Client: The target is a transcription elongation factor from unclassified Candidatus Bathyarchaeota, possibly a single domain: MGRRRRKVVKIVKKKLPVFFLCPRCGKNAVRVIMNKKLGRASVICGFCNLSASFEISPTMAPVDAYCLFVDNYYGMGGHEEVAAREG

The starting antibody Fv, numbered sequentially along each chain, is: VH: EVQLVESGGGLVQPGGSLRLSCAASGFTLSDYFMHWVRQSPGKGLEWVARIIASEGDTRYADSVKGRFTISADTSKNTAYLQMNSLRAEDTAIYYCSRSLAKYYNDFGYWGQGTLVTVSS VL: DIQMTQSPILLSASVGDRVTITCRASQDIIFGLAWYQQRTNGSPRLLIYSVNNLASGVPSRFSGSRSGTDFTLTISSLQPEDIADYYCQQSESFPLTFGAGTKVEIK

Predicted structure:
């Protein structure tokens, strides 16, 4: 019985959420699409349509691209809704 | 506030050389992609070169490859464009530009431009 | 290389008119599309990034949209200060490329 629990914990640590929190609208609706062949990621919030495309390194995972998207949002002056979400 | 100030433009004969400077303030140059973009009546806006100063990565338009070198001095927060073997078709206003955000290849901020004229 | 075909080359309109400018990309673009304004004797200024995101300080009368490989800049109510040249630019692949520009003037 305990062996199934251990197996699930290892697998879950490698699975990242398909949707992320939007830094502008706060909905859990941000999707990341990685194109490692072209060296680019595309990120879009399915609710408020905040979006970006940018370069990625070969070692970036989807969560890394999401973090870059959020960091860039803060750096471009996105602030009111963000402070409530990150708090 | 983000500011970019180009300098070093002027009149030069074909085959000559010029070095353009882009003094940056209000941000750390190595945190962003830095570009040179030129504008001429015949070709409009044309991307010339990019540097990622933190990695030393450079890219060039085919029209300038082998003749132009983009570089940066992070201690002076300044980017440069060394232009060698200049041709008449290199005549343009040269803009320095910073990307809007990290890892973006748009032109979020622009300097005032510096004129390069290549003429006999 | 991705070519950006911009139309019209010249657009004359009255104050208050809805104005649209189109760029067609020769290849697919996901979100790497921006719009710039350049007033006489000025440097280009970013208006729209990532197809439809308004840059900081840009009036809300400006908007961007797409249909396939056709990208549109819209000015919902043209103002006198909007007299300028407008350019699209793709950042999807190197070399980075611009449209040829659209001159907007008041009738």
């Amino acid at each position: 019985m305990g062996r199934r629990r251990r197996k699930v914990v290892k697998i879950v640590k490698k699975k990242l959420p398909v949707f992320f929190l939007c830094p502008r609208c706060g909905k859990n609706a941000v999707r990341v699409i990685m194109n490692k062949k072209l060296g680019r990621a595309s990120v879009i919030c399915g609710f408020c349509n905040l979006s970006a495309s940018f370069e990625i390194s070969p070692t970036m995972a989807p969560v890394d691209a999401y973090c870059l998207f959020v960091d860039n949002y803060y750096g471009m002056g996105g602030h009111e809704e963000v402070a409530a979400r990150e708090g | 506030e983000v500011q970019l100030v180009e300098s070093g433009g002027g009149l030069v004969q074909p085959g000559g050389s010029l070095r353009l400077s882009c003094a940056a303030s209000g941000f750390t140059l190595s945190d962003y992609f830095m570009h040179w973009v030129r504008q001429s009546p015949g070709k409009g806006l044309e991307w010339v070169a990019r540097i990622i100063a933190s990695e030393g990565d450079t890219r060039y338009a085919d029209s300038v490859k082998g003749r132009f070198t983009i570089s940066a001095d992070t201690s002076k927060n300044t980017a440069y464009l060394q232009m060698n073997s200049l041709r008449a078709e290199d005549t343009a206003i040269y803009y320095c530009s910073r990307s809007l955000a990290k890892y973006y290849n748009d032109f979020g901020y622009w300097g005032q431009g510096t004129l390069v004229t290549v003429s006999s | 290389d991705i070519q950006m075909t911009q139309s019209p080359i010249l657009l004359s309109a009255s104050v208050g008119d809805r104005v649209t400018i189109t760029c067609r990309a020769s290849q697919d673009i996901i979100f790497g599309l921006a719009w710039y304004q350049q007033r006489t004797n000025g440097s280009p200024r970013l208006l729209i990034y990532s197809v439809n995101n308004l840059a900081s300080g840009v009036p809300s009368r400006f908007s961007g949209s797409r249909s396939g490989t056709d990208f549109t800049l819209t000015i919902s109510s043209l103002q006198p200060e909007d007299i300028a040249d407008y350019y699209c630019q793709q950042s999807e692949s190197f070399p980075l490329t611009f449209g040829a520009g659209t001159k907007v003037e008041i009738k």

Consultant: All structures and binding outcomes here are computed predictions, not measurements.

Client: The first step pairs L:I30V with L:S91L, where L: marks the light chain, H: the heavy chain and no prefix the target. Better, worse or a tie?

Consultant: Predicted to be far worse. Originally, L:Ile30 grazes Ser42 and the L:Ser91 backbone hydrogen-bonds to Arg40. The variant has no reliable placement, and neither substitution can be blamed individually.

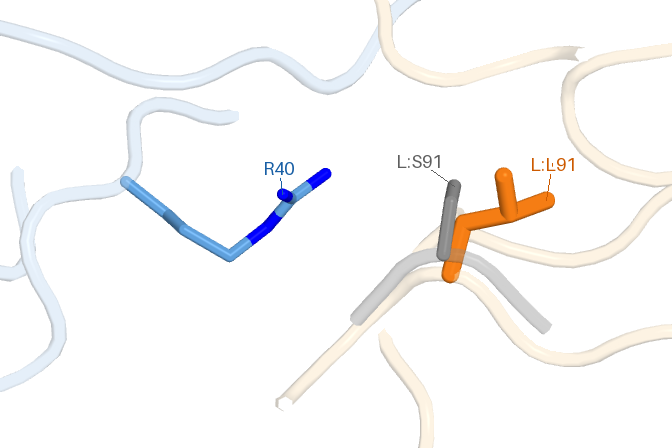
L:S91L beside Arg40, with the old side chain gray, the new one orange and target residues blue. These views use one predicted model apiece and draw its polar contacts as dashes; the discussion ignores those that don't recur across predictions.

Client: How do L:G32S and L:E92L together affect complex formation?

Consultant: They are predicted to leave it about the same, so neither is kept. L:Gly32 only brushes Arg40 and Ser53, whereas serine hydrogen-bonds to Ser53. L:Leu92 rests against Leu38 and Arg40 but gives up glutamate's salt bridge to Arg40. Gains and losses may cancel.

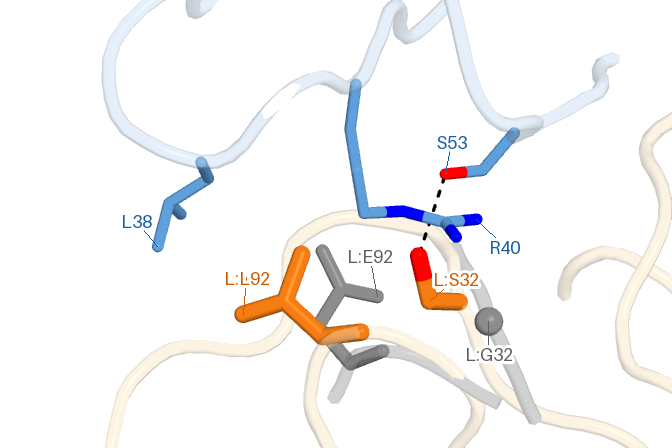
L:G32S and L:E92L with Leu38, Arg40 and Ser53.

Client: What would you expect H:A101G to do to binding strength?

Consultant: I expect essentially nothing, so alanine stays. It sits against Asn72 and Met76, which glycine hardly reaches, suggesting that its methyl group contributes little here.

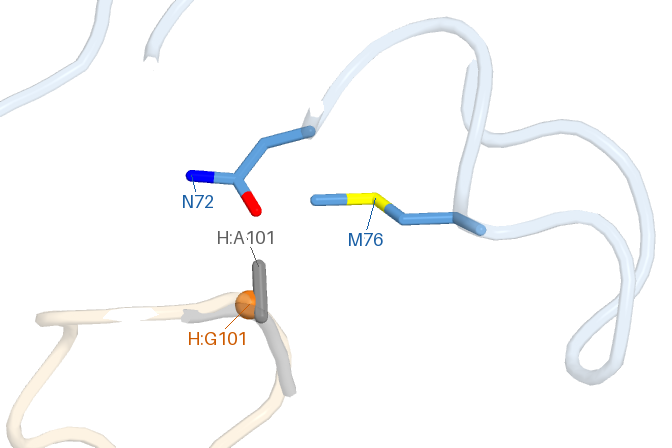
H:A101G beside Asn72 and Met76.

Client: Is H:K102D beneficial for engaging the target?

Consultant: No, it is predicted to be highly detrimental. H:Lys102 hydrogen-bonds to Asn72 through its backbone, and the variant finds no dependable pose. Aspartate could make that same bond, so the reversed charge or shorter side chain may be responsible.

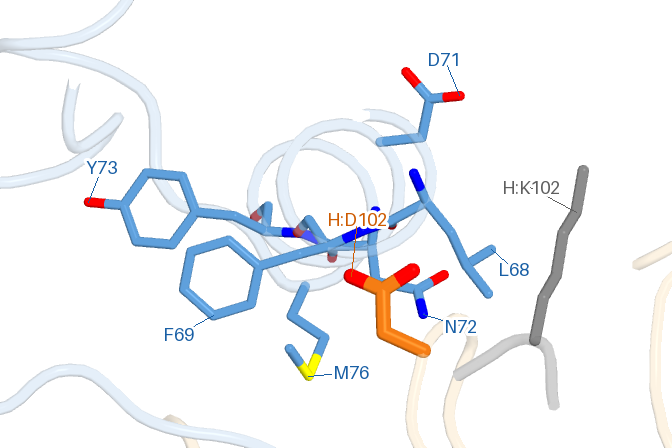
H:K102D laid onto the earlier pose, near Leu68, Asp71, Asn72 and Met76.

Client: How does H:Y104V compare with the current lead, still the starting design?

Consultant: Worse, by prediction. H:Tyr104 lies against Phe54, while the valine variant cannot be placed with confidence. A short, branched side chain probably cannot reproduce that contact between aromatic rings.

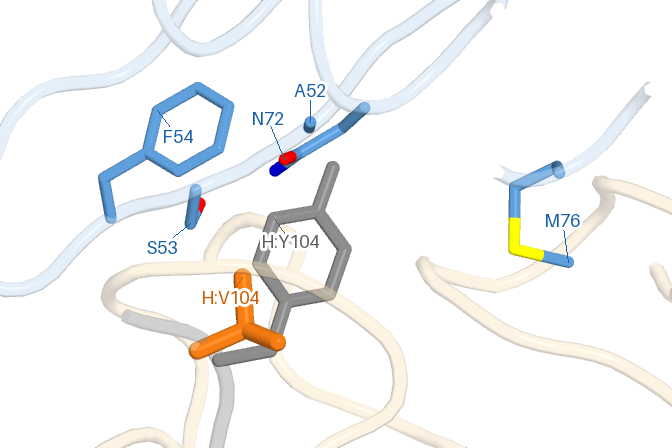
H:Y104V with Phe54, Asn72 and neighbouring target residues.

Client: And what does H:Y104L do to complex formation?

Consultant: It is predicted to be strongly disfavoured, so tyrosine stays. No convincing pose emerges to replace the one with tyrosine on Phe54. Leucine is larger than valine, yet hydrophobic bulk alone seems insufficient.

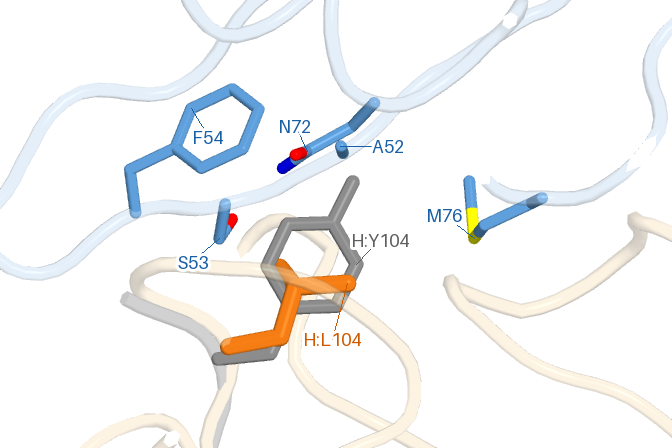
H:Y104L with Phe54, Asn72 and neighbouring target residues.

Client: What should L:G32S alone do to binding strength?

Consultant: It is expected to strengthen it, and this becomes the current lead. Serine supplies a hydroxyl and hydrogen-bonds to Arg40, which glycine only skims, although L:Phe31 loses contact with Ser53. This suggests that L:E92L offsets the benefit in the earlier pair.

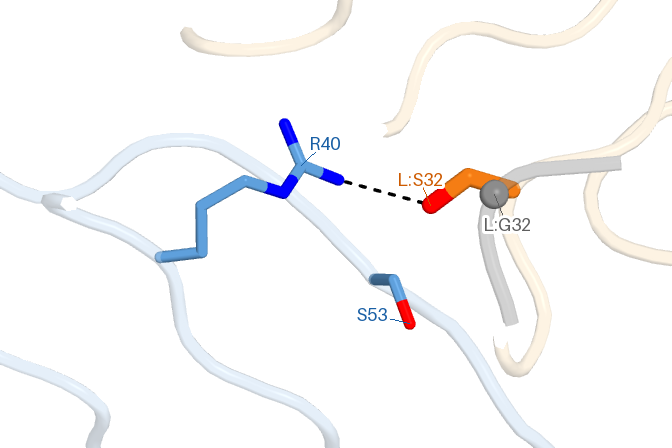
L:G32S beside Arg40 and Ser53.

Client: Does H:R50I help engagement?

Consultant: No, the predicted harm is large, and it is dropped. H:Arg50 forms a salt bridge with Glu55, and with isoleucine the pose becomes uncertain. The target's carboxylate probably needs its positive partner.

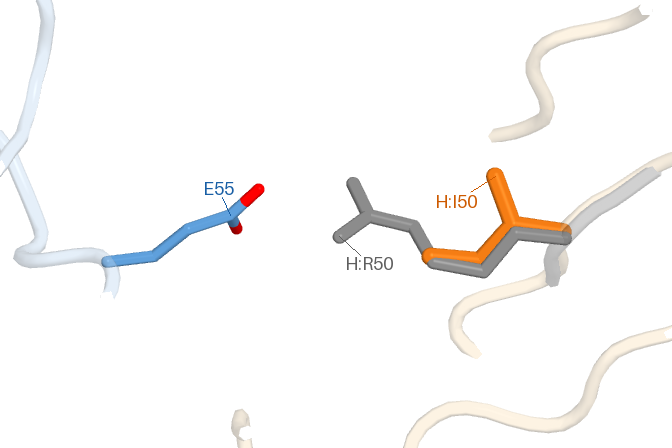
H:R50I laid onto the earlier pose, beside Glu55.

Client: Is L:N52F better, worse or a tie?

Consultant: Far better in the prediction, so it joins L:G32S in the current lead. Asparagine scarcely meets Asn49 and Ser51, while phenylalanine settles against Ile44 and Asn49, plausibly covering exposed hydrophobic surface. L:Ser32 also gains a hydrogen bond to Ser53, and L:Ser50 contacts Ser51 and Ala52, though L:Phe31 leaves Ser51.

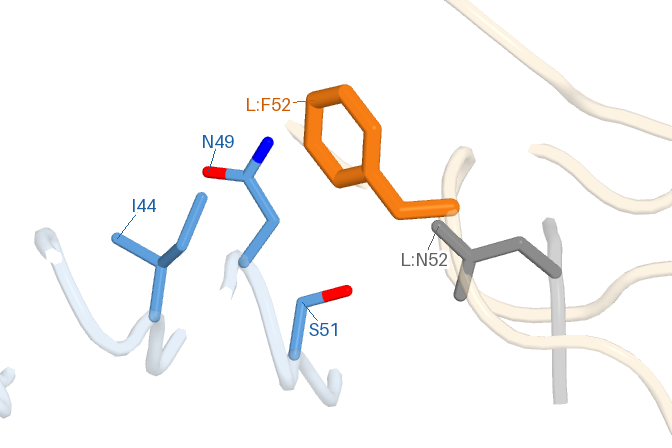
L:N52F with Ile44, Asn49 and Ser51.

Client: What is the outcome of H:Y104D for complex formation?

Consultant: It is predicted to be heavily disfavoured, and the current lead stands. H:Tyr104 now touches both Phe54 and Asn72, and this variant has no trustworthy pose. Exchanging the ring for a small charged group appears costly in this version of the loop.

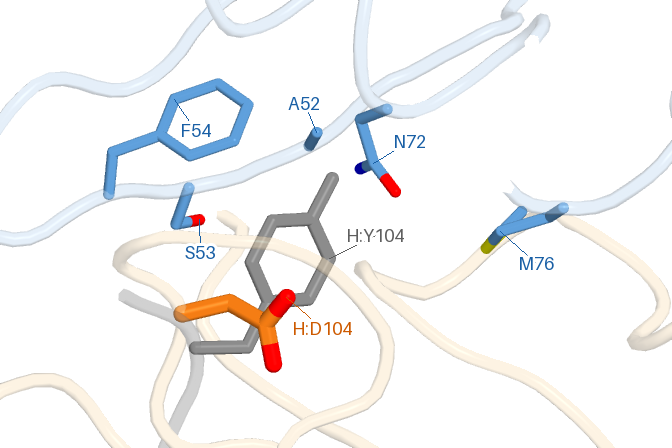
H:Y104D near Phe54, Asn72 and Met76.

Client: What would L:S32D do to binding strength?

Consultant: It is expected to weaken it greatly, so serine stays. Serine hydrogen-bonds to Arg40 and Ser53; aspartate keeps the Ser53 bond and forms a salt bridge with Arg40. However, L:Glu92 loses its own bridge to Arg40, and L:Phe31 comes off Ser42. The two acids may compete for one arginine.

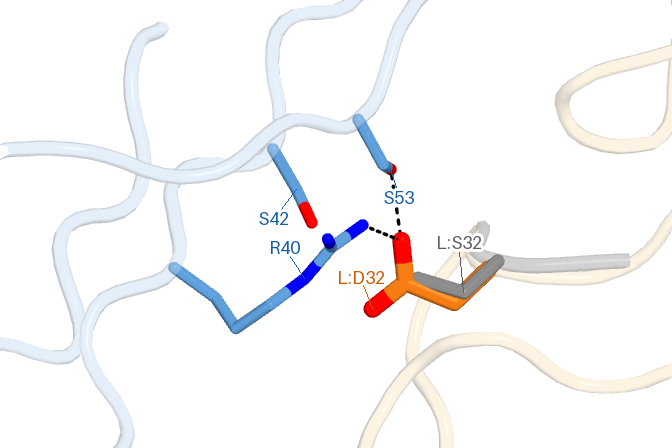
L:S32D with Arg40, Ser42 and Ser53.

Client: Can L:A55Q be regarded as beneficial?

Consultant: No, it is predicted to be inconsequential and is left out. Neither alanine nor glutamine makes lasting contact with the target.

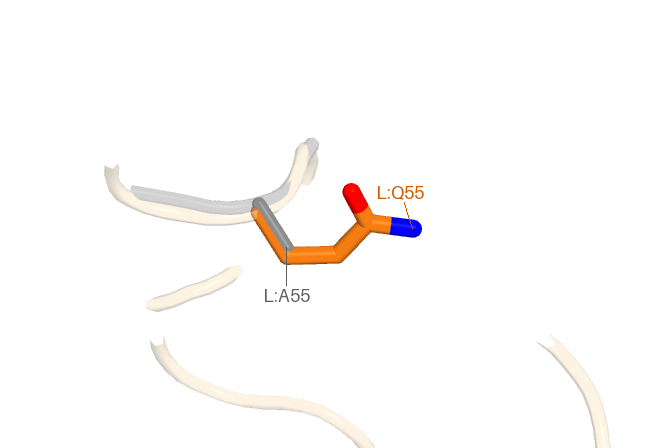
L:A55Q, with no target residue close enough to draw.

Client: How would you rate a step combining L:Y49F and L:N53L?

Consultant: Predicted to be much worse, and both are discarded. The framework residue L:Tyr49 leans on Met76, and L:Asn53 hydrogen-bonds to Ser51, including its backbone. The variant cannot be positioned reliably. Both substitutions remove polar groups; losing the asparagine's bonds is a plausible cause, but this step does not isolate it.

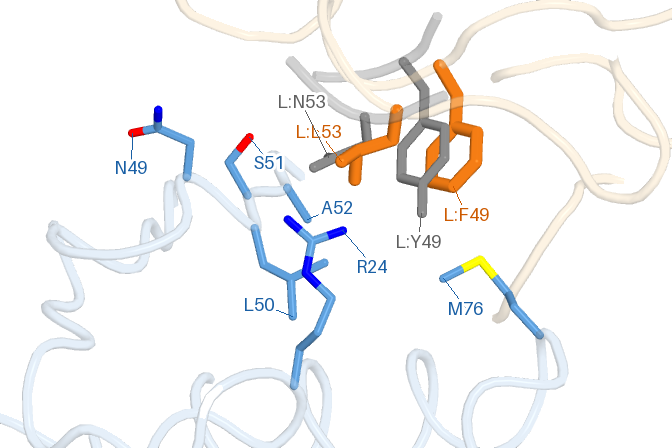
L:Y49F and L:N53L near Arg24, Asn49, Ser51 and Met76.

Client: How does L:Y49W affect complex formation?

Consultant: It is predicted to be essentially unaffected, so tyrosine remains. Tryptophan keeps the Met76 contact and reaches Ala52, as H:Tyr104 now does too. The extra contact brings no evident advantage.

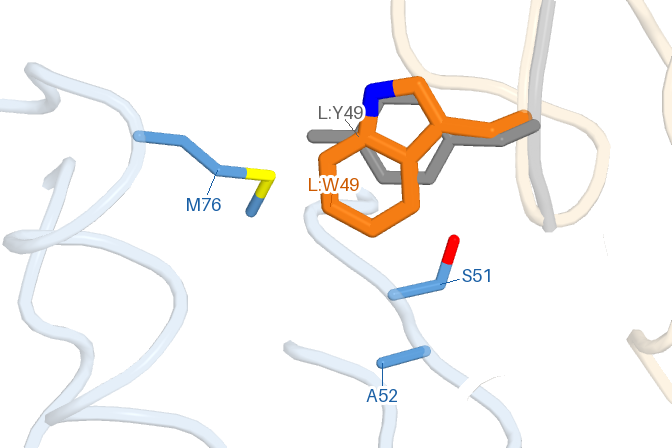
L:Y49W with Ser51, Ala52 and Met76.

Client: What do you expect H:A101G and H:Y104D together to do to binding?

Consultant: They are predicted to strengthen it, and both enter the current lead. The pose shifts. H:Asp104 gives up tyrosine's contact with Phe54 and hydrogen-bonds to Asn72 through both backbone and side chain. H:Gly101 only brushes Asn72, Gly75 and Met76, loosening alanine's contacts. H:Tyr32 and H:Lys102 close onto Gly75, the tyrosine bonding to its backbone, while H:Phe33 and H:Tyr103 release Glu55.

Alone, H:A101G ties with the starting design and H:Y104D is very damaging. Glycine may give the loop the room or flexibility to put aspartate to use.

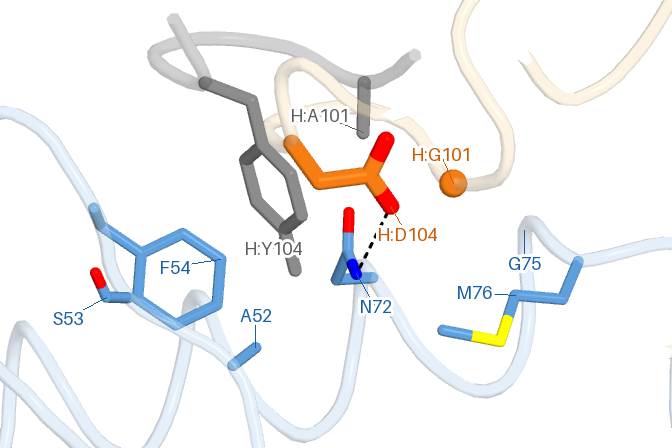
H:A101G and H:Y104D with Phe54, Asn72, Gly75 and Met76.

Client: Is H:Y109G beneficial for engagement?

Consultant: No, it is predicted to be severely detrimental. Neither residue holds a steady target contact, yet the pose moves. H:Tyr32 and H:Lys102 lose Gly75, despite gains elsewhere, including the restored backbone bond between H:Tyr103 and Glu55. H:Tyr109 may support the CDR-H3 loop from within the antibody.

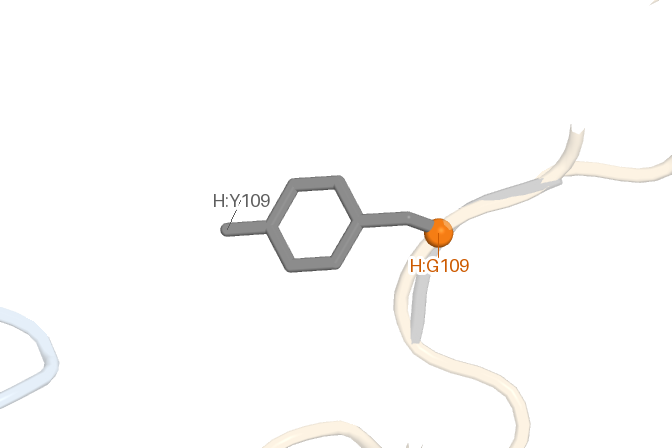
H:Y109G, with the old binder laid onto the new pose and no target residue close enough to draw.

Client: Which design is best overall?

Consultant: The one carrying L:G32S, L:N52F, H:A101G and H:Y104D, predicted to be far better than the start, with a confidently modelled interface: VH: EVQLVESGGGLVQPGGSLRLSCAASGFTLSDYFMHWVRQSPGKGLEWVARIIASEGDTRYADSVKGRFTISADTSKNTAYLQMNSLRAEDTAIYYCSRSLGKYDNDFGYWGQGTLVTVSS VL: DIQMTQSPILLSASVGDRVTITCRASQDIIFSLAWYQQRTNGSPRLLIYSVFNLASGVPSRFSGSRSGTDFTLTISSLQPEDIADYYCQQSESFPLTFGAGTKVEIK

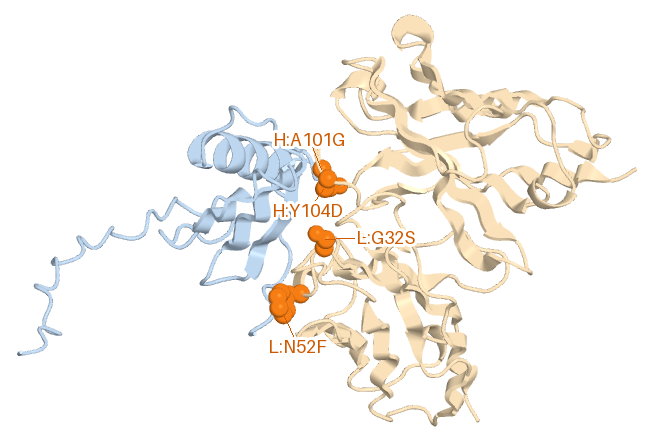
The whole final complex, with the target pale blue, the binder pale orange and side chains that differ from the start as orange spheres.

Client: What does this target want from a binder?

Consultant: The predictions favour complementary charges: H:Arg50 opposite Glu55, supported by a hydrogen bond from H:Asn105, and L:Glu92 opposite Arg40. They also favour a small, neutral hydrogen-bonding residue at L:32, near Ser53, and an aromatic ring at L:52, against Asn49. In the final model L:Phe31 covers Ile44, polar L:Asn53 bonds to Arg24 and Asn49, and L:Tyr49, where tryptophan is tolerated, joins H:Leu100 on Met76.

Around Asn72 and Gly75, they favour H:Gly101 and H:Asp104 as a pair, alongside H:Tyr32, H:Lys102 and H:Tyr103. With alanine at H:101, tyrosine is the best residue tried at H:104.

They argue against aspartate at L:32 or H:102, isoleucine at H:50, the pairs L:I30V with L:S91L and L:Y49F with L:N53L, and stripping away the H:Tyr109 side chain, even though it makes no steady contact with the target.